# Side-chain swaps in a minibinder against a MalT-like TPR protein

The target was a MalT-like TPR region domain-containing protein from Alphaproteobacteria.

Target sequence: MTHAEKALALANQGIAFDAAGDHKQAAQRWEIASDYANAHLSGEDIDYWIKSGFGAALYEIGAYERSIAVSLVALDWCSRLNQPLPALTIARCHLKLGDPQAAETYLAMARALAGDEVLTRLTPDERLILDPR

Starting binder: MTPEELAEIERKLDAAAEAIRKLYELSGGKAKPDPRDVLRRAIDKHFGMRFLTGRERAEAIDALSEAARELIEERRRQ

Co-folded model of the target and the binder:
């Protein structure tokens, strides 16, 4: 197995736990994937992709400041690929931290990358605050 | 996407959804999730619909099914 294949397998365990609703185990598996990428794949495309997923997993367990820090690592790379996940994660973190102006800025970035469909990834409560009628 | 590719994707979604359901049960869950929709959302979230061909989507589904199966085996050894 290549380093990239190992890192992807670890990240896929994170996705599987998230899909199963176990956000704590998901974050732990994403953290292992991120540590592996730091050690073996630093600065490669997969390293940034893993950071985007790890940031999202940290949001789900309420680690909002850490989620922002990790998601910022992936933001430029994902934005060049029109992938909205890091921007969307950062927006949701800022909302939870009580900074709706920052949240609106990052949501606008996510919408510019991937269109209004990103709004479907918000909870109804988040959408009520960030996309009022 | 060809009809053959679509049919293959649907079969792979069923297999992955079953694996996720088993992992959910081993994690103490009792409510029945809708695992096909959950998987579709997870793929969209991490891989993006705009960047996946039918082949890449099928590969992602297989990888998630394998990850879930490995986690089930891990839990049963405990």
């Amino acid at each position: 197995m290549t380093h990239a294949e190992k890192a992807l397998a670890l990240a896929n365990q994170g996705i599987a736990f998230d899909a199963a609703g176990d956000h704590k185990q998901a974050a732990q598996r994403w953290e292992i994937a991120s540590d592996y990428a730091n050690a073996h794949l630093s600065g490669e495309d997969i390293d940034y992709w893993i950071k985007s997923g790890f940031g999202a997993a940290l949001y789900e367990i309420g680690a909002y400041e850490r989620s922002i820090a990790v998601s910022l690592v992936a933001l430029d790379w994902c934005s060049r690929l029109n992938q909205p996940l890091p921007a969307l994660t950062i927006a949701r973190c800022h909302l939870k931290l009580g900074d709706p102006q920052a949240a609106e800025t990052y949501l606008a970035m996510a919408r510019a990358l991937a269109g209004d469909e990103v709004l479907t990834r918000l909870t109804p409560d988040e959408r009520l605050i960030l996309d009022p009628r | 996407m060809t009809p053959e590719e679509l049919a293959e994707i649907e079969r792979k979604l069923d297999a992955a959804a079953e694996a996720i359901r088993k992992l959910y049960e081993l994690s103490g869950g009792k409510a029945k999730p809708d695992p096909r929709d959950v998987l579709r959302r997870a793929i969209d979230k991490h891989f993006g619909m705009r960047f996946l061909t039918g082949r890449e989507r099928a590969e992602a589904i297989d990888a998630l099914s394998e990850a879930a199966r490995e986690l089930i085996e891990e839990r049963r050894r405990q």

All structures and outcomes here were predicted by a model, not measured in experiments.

## Helices 1 and 3

Round 1 made the swap Tyr24Arg in binder helix 1. In silico, affinity improved over the starting design, and the variant became the parent sequence. Both side chains rested against target Ala20, so the contacts did not explain the gain, though arginine's charge may have suited the acidic target residues nearby.

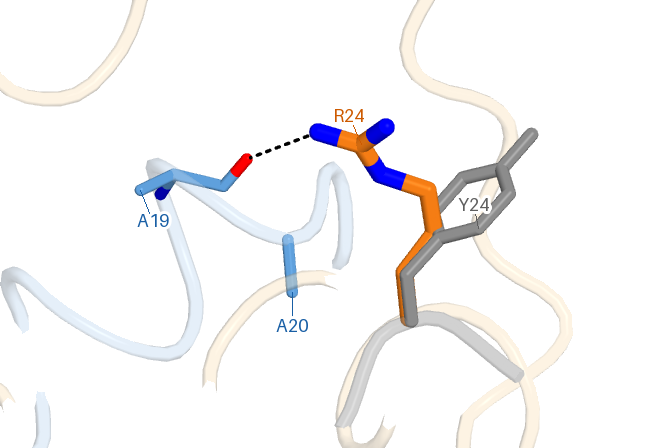
Tyr24Arg beside target Ala19 and Ala20, with the old side chain gray, the new one orange and target residues blue. Here and below, any dashes link polar atoms that lie close in one sampled model; the discussion ignores those that don't recur across predictions.

Scoring Ala68Trp in round 2 suggested much poorer binding, and it was discarded. This helix 3 alanine had only grazed target Ala16, and the variant could not be placed reliably on the target. The bulky indole probably had no room.

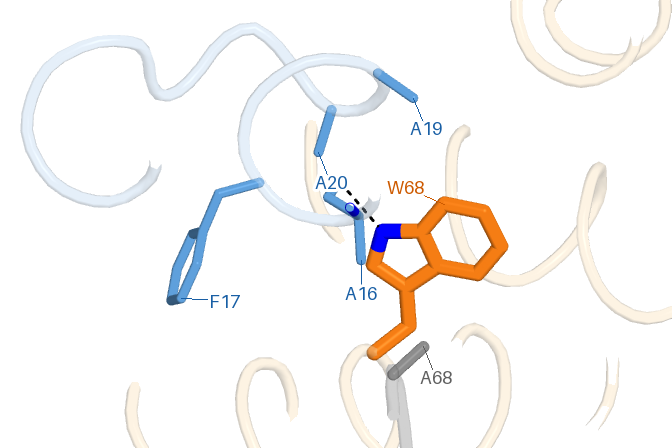
Ala68Trp with target Ala16, Phe17, Ala19 and Ala20.

Round 3 compared Ala58Ile with the parent sequence; the computed outcome was positive for binding, and the swap was kept. Neither residue touched the target consistently, so any benefit from this helix 3 position was presumably indirect.

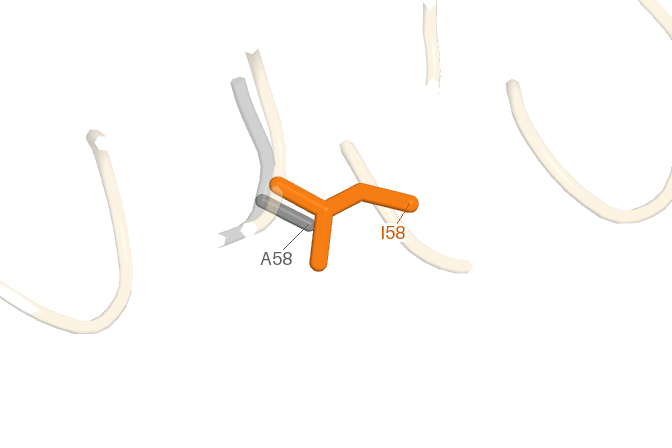
Ala58Ile, with no target residue close enough to draw.

## Helix 2, the following loop and the target's Phe17 patch

In round 4, the His46Ile/Arg50Met variant's predicted affinity fell far below that of the parent sequence, which was retained. In helix 2, His46 had lain against target Ile15 and Trp30 and made a backbone hydrogen bond to Trp49; isoleucine only packed against Ile15 and Trp49. In the loop, methionine gave up Arg50's contact with target Ala114 and salt bridge to Glu117. Binder Asp44 also lost its bridge to target Arg121. Neither swap could be blamed alone.

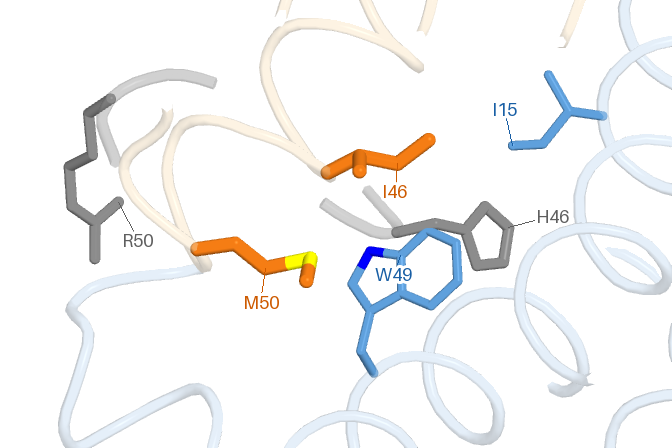
His46Ile/Arg50Met with target Ile15 and Trp49, the old binder laid onto the new pose.

Scoring Arg75Ile in round 5 suggested essentially unchanged binding, and it was not adopted. This helix 3 position traded a salt bridge to target Asp22 for nonpolar contact with Phe17, while binder Ser27 lost its hydrogen bond to Asp22. The new packing may have offset the polar losses.

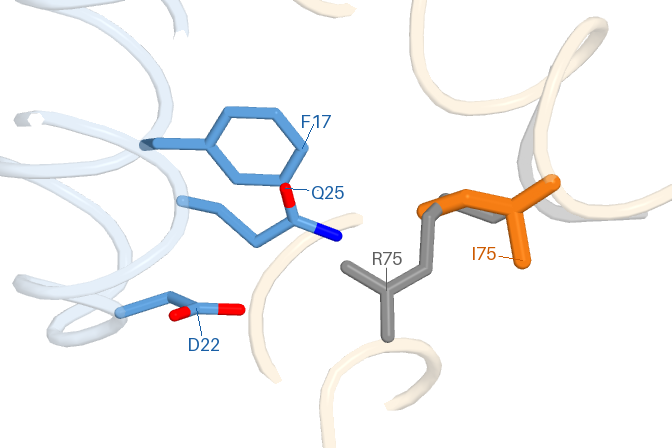
Arg75Ile with target Phe17, Asp22 and Gln25.

For Val38Trp in round 6, the computed outcome was flat, and the parent sequence stood. Valine in helix 2 had sat against target Ala19, which tryptophan merely brushed. The larger ring apparently found no extra surface to cover.

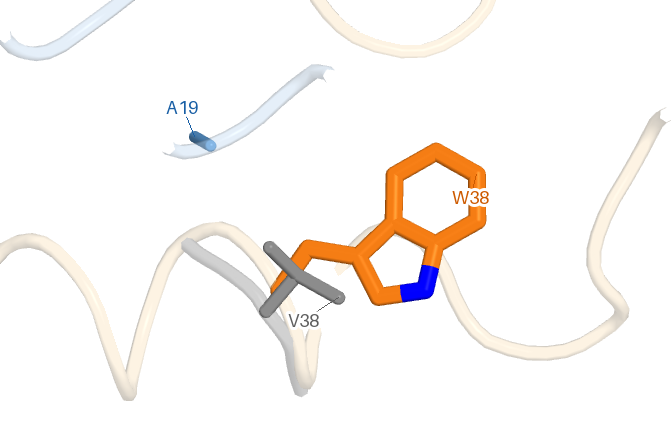
Val38Trp beside target Ala19.

In round 7, the Leu71Gln variant's modelled affinity declined sharply, and it was rejected. Leucine in helix 3 had packed against target Gln13 and Phe17. Glutamine kept the Phe17 contact and hydrogen-bonded to target Arg29 but lost Gln13, suggesting that a polar bond was a poor substitute for leucine's hydrophobic fit.

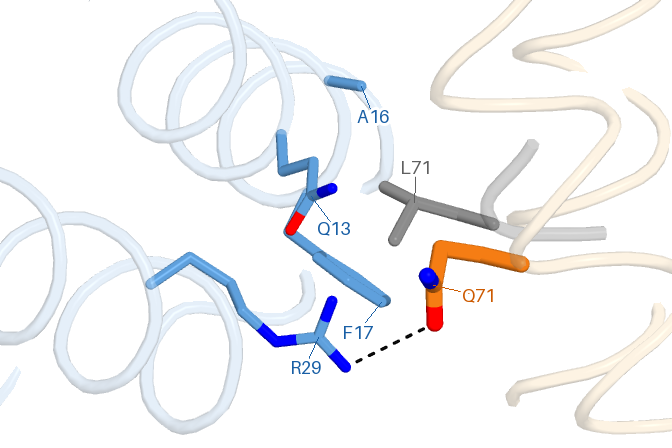
Leu71Gln with target Gln13, Ala16, Phe17 and Arg29.

Scoring Arg50Leu/Phe51Pro/Ala68Val in round 8 suggested far weaker binding, and none was kept. The binder loop lost its hold on target Ala114, Glu117 and Gln83, leaving Leu50 skimming target Trp49. Valine, like alanine, hardly met target Ala16. The lost salt bridge or proline's backbone constraint could have contributed, but the effects were not separated.

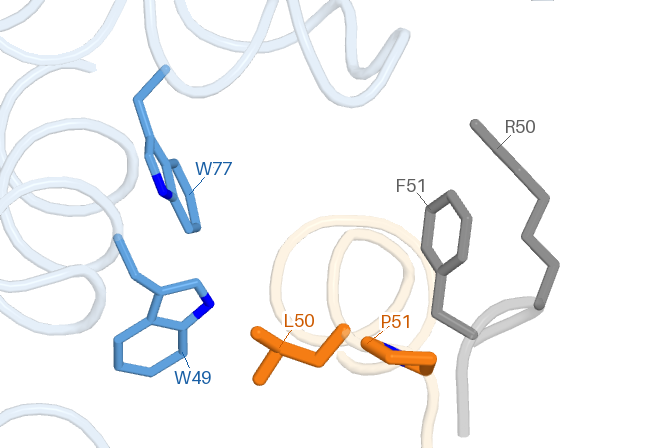
Arg50Leu/Phe51Pro with target Trp49 and Trp77, the old binder laid onto the new pose.

Round 9 set Leu23Gln/His46Leu against the parent sequence; the computed outcome was strongly negative, and the pair was dropped. No dependable pose emerged. Leu23 in helix 1 had covered target Ala16, Phe17 and Ala20, a nonpolar patch probably ill suited to glutamine, although losing binder His46 could equally have been responsible.

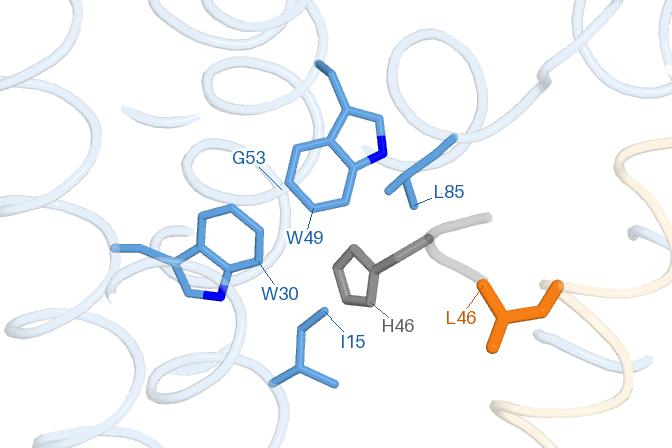
His46Leu with target Ile15, Trp30, Trp49, Gly53 and Leu85, the variant laid onto the earlier design's pose.

In round 10, the Leu71Phe variant's affinity dropped steeply in silico, so leucine stayed. The ring met target Phe17 and Arg29 instead of Gln13 and Phe17, and binder Glu74 and Arg75 lost their salt bridges to target Arg29 and Asp22, respectively. Together with the glutamine result, this implied that position 71 needed leucine's shape as well as its hydrophobicity.

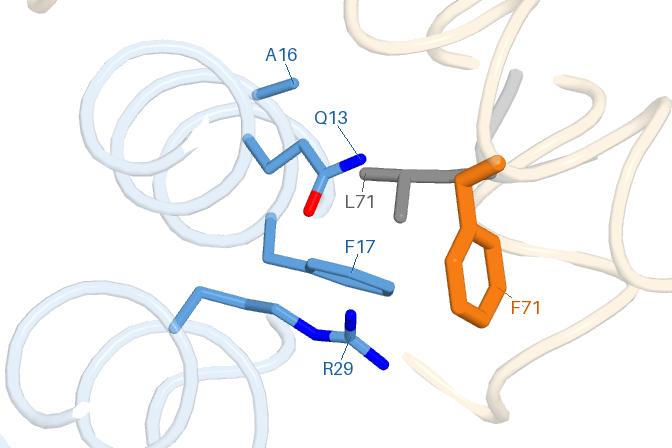
Leu71Phe with target Gln13, Ala16, Phe17 and Arg29.

## The loop and its flanking helices

Scoring Phe51His in round 11 suggested binding on par with the parent sequence, which remained in place. Phenylalanine had leaned on target Gln83, whereas histidine scarcely reached it. That loop contact therefore seemed to contribute little.

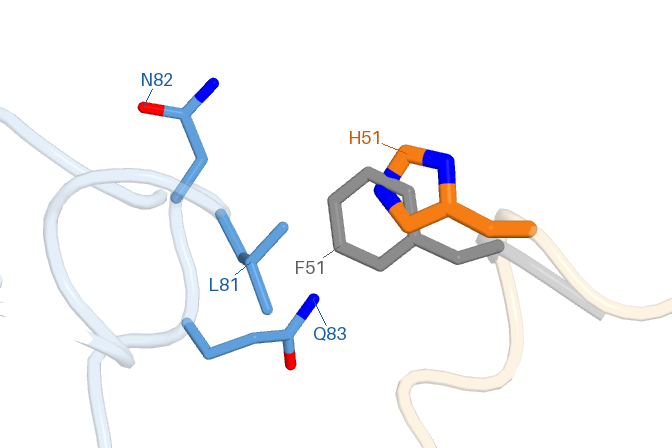
Phe51His with target Leu81, Asn82 and Gln83.

For Lys45Ala/Phe51Tyr in round 12, the computed outcome was favorable, and both swaps were carried forward. Position 45 in helix 2 exchanged contact with target Leu85 for a backbone hydrogen bond to Trp49, and position 51 left target Gln83. The pose shifted: binder Arg24 and Lys30 gained hydrogen bonds to the target backbone from Ala19 to Gly21, while binder His46 lost its packing against target Ile15 and Trp30. The gain may have come from this repositioning, and neither swap could be credited alone.

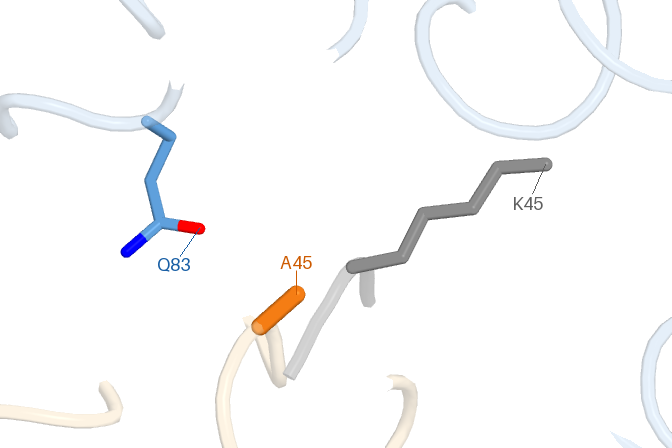
Lys45Ala with target Gln83, the old binder laid onto the new pose.

In round 13, the Phe47Asn variant's predicted affinity roughly matched that of the parent sequence, and it was not kept. Phenylalanine at the end of helix 2 had contacted target Ile46 and Trp49; asparagine found no lasting partner. Binder Met49 settled against target Asp45 and Trp49, possibly compensating.

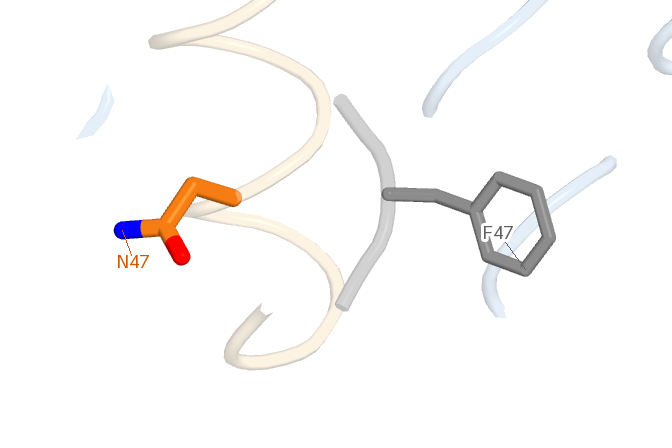
Phe47Asn, the old binder laid onto the new pose, with no target residue close enough to draw.

Scoring Ala42Lys/Gly54Ala/Arg57Ile in round 14 suggested better binding, and all three entered the parent sequence. Ala42 in helix 2 had touched target Ile15; lysine lay along target Asp18 and Ala19, forming a salt bridge with Asp18. The pose shifted again, restoring binder His46's contacts with target Ile15 and Trp30 and binder Asp44's bridge to target Arg121. Positions 54 and 57 had no consistent target contact before or after. Charge pairing was a plausible cause, but replacing glycine may also have steadied helix 3.

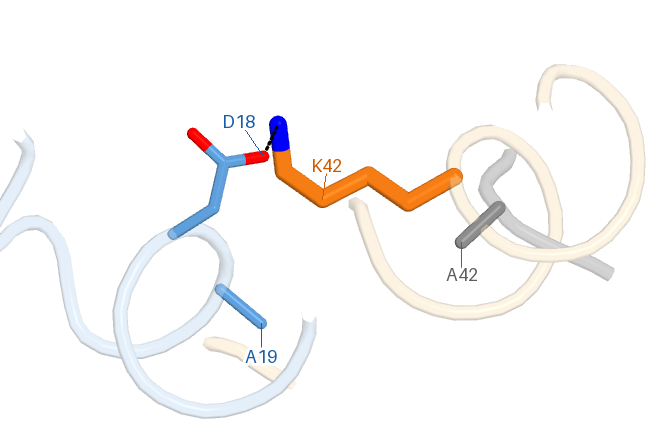
Ala42Lys with target Asp18 and Ala19, the old binder laid onto the new pose.

## The target helix around Ala16 and the binder loop

In round 15, the Ile20Phe variant's modelled affinity declined greatly, and it was discarded. Isoleucine in helix 1 had spanned target Ala16, Ala19 and Ala20. Phenylalanine missed Ala20, and binder Lys42 lost contact with Ala19. This alanine surface probably fitted a branched aliphatic chain better than a larger, rigid ring.

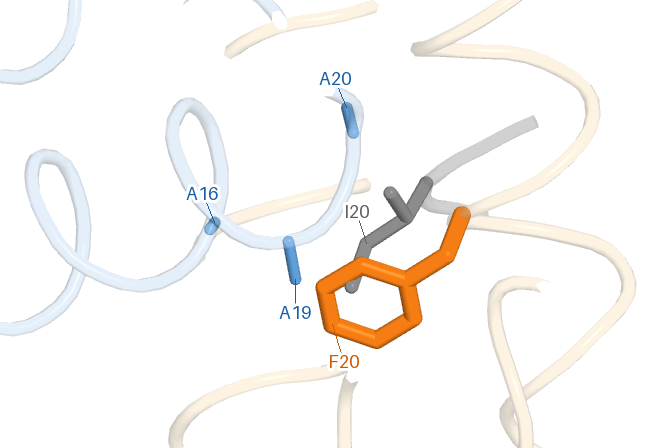
Ile20Phe with target Ala16, Ala19 and Ala20.

Scoring Phe47Leu/Gly48Asn/Ala68Ile in round 16 suggested poorer binding, and the parent sequence stood. Leucine only brushed target Trp49 and Gln83, whereas phenylalanine had packed against Trp49. Loop position 48 went from grazing Gln83 to hydrogen-bonding with the backbone of target Asn82, and position 68 still hardly met target Ala16. Since asparagine had been tolerated at 47 in an earlier parent sequence, lost glycine flexibility or bulk at 68 may have mattered more.

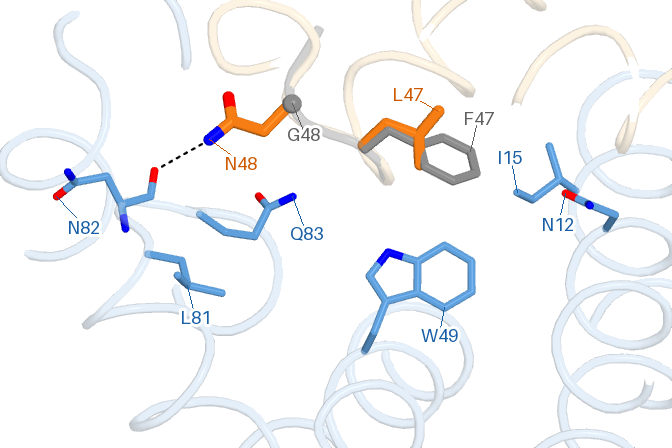
Phe47Leu/Gly48Asn with target Asn12, Ile15, Trp49, Leu81, Asn82 and Gln83.

For Val38Ile/Ala67Thr/Arg75Leu in round 17, the computed outcome was negative, and the swaps were rejected. Isoleucine packed more fully against target Ala19, threonine kept alanine's contacts with target Asn12 and Gln13, and position 75 moved its glancing contact from target Gln25 to Phe17. These changes did not explain the decline. Losses elsewhere might have, since binder Ile20, Lys42 and Asp44 parted from target Ala16, Ala19 and Arg121, respectively.

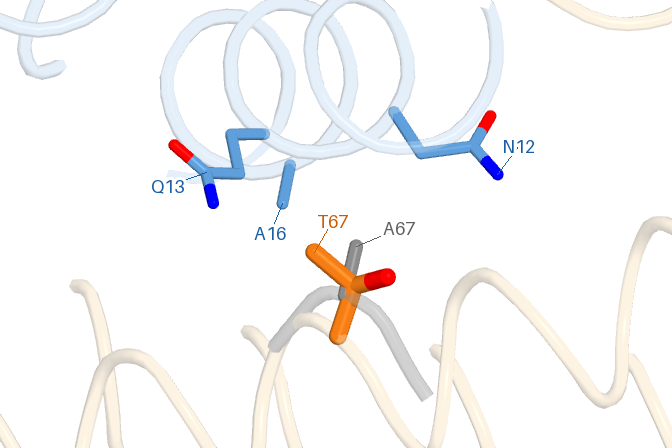
Ala67Thr with target Asn12, Gln13 and Ala16.

## The whole interface

The best design came from round 14 and carried Tyr24Arg/Ala42Lys/Lys45Ala/Phe51Tyr/Gly54Ala/Arg57Ile/Ala58Ile. It was predicted to bind far better than the start, through a confidently modelled interface.

Final binder: MTPEELAEIERKLDAAAEAIRKLRELSGGKAKPDPRDVLRRKIDAHFGMRYLTAREIIEAIDALSEAARELIEERRRQ

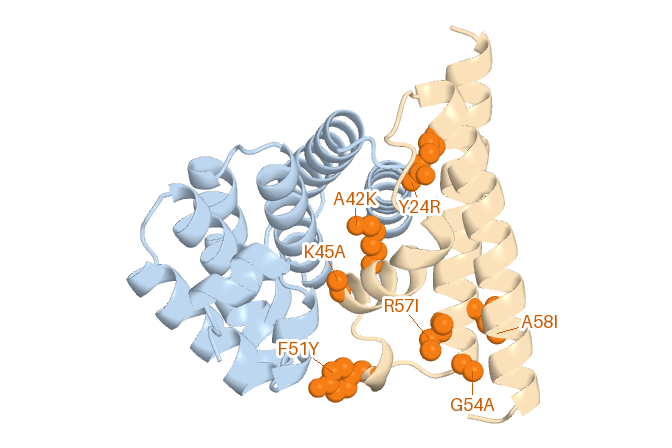
The final complex, with the target pale blue, the binder pale orange and side chains that differ from the start as orange spheres.

The predictions favored aliphatic packing along the target helix from Asn12 to Ala20, supplied by binder Ile20, Leu23, Leu64, Ala67 and Leu71, with a small residue at 68. They also favored keeping binder His46 against target Ile15, Trp30 and Trp49, although neither it nor Leu23 was swapped alone.

Around this core, the favored design used polar partners. Binder Lys42, Asp44 and Glu74 formed salt bridges with target Asp18, Arg121 and Arg29, respectively. Binder Arg24, Ser27 and Glu70 hydrogen-bonded to the target's Ala20 backbone, Asp22 and Gln13.

Binder positions 38, 47, 51 and 75 each tolerated a single swap. The predictions argued most clearly against aromatic rings at 20, 68 and 71, and against polar glutamine at 71.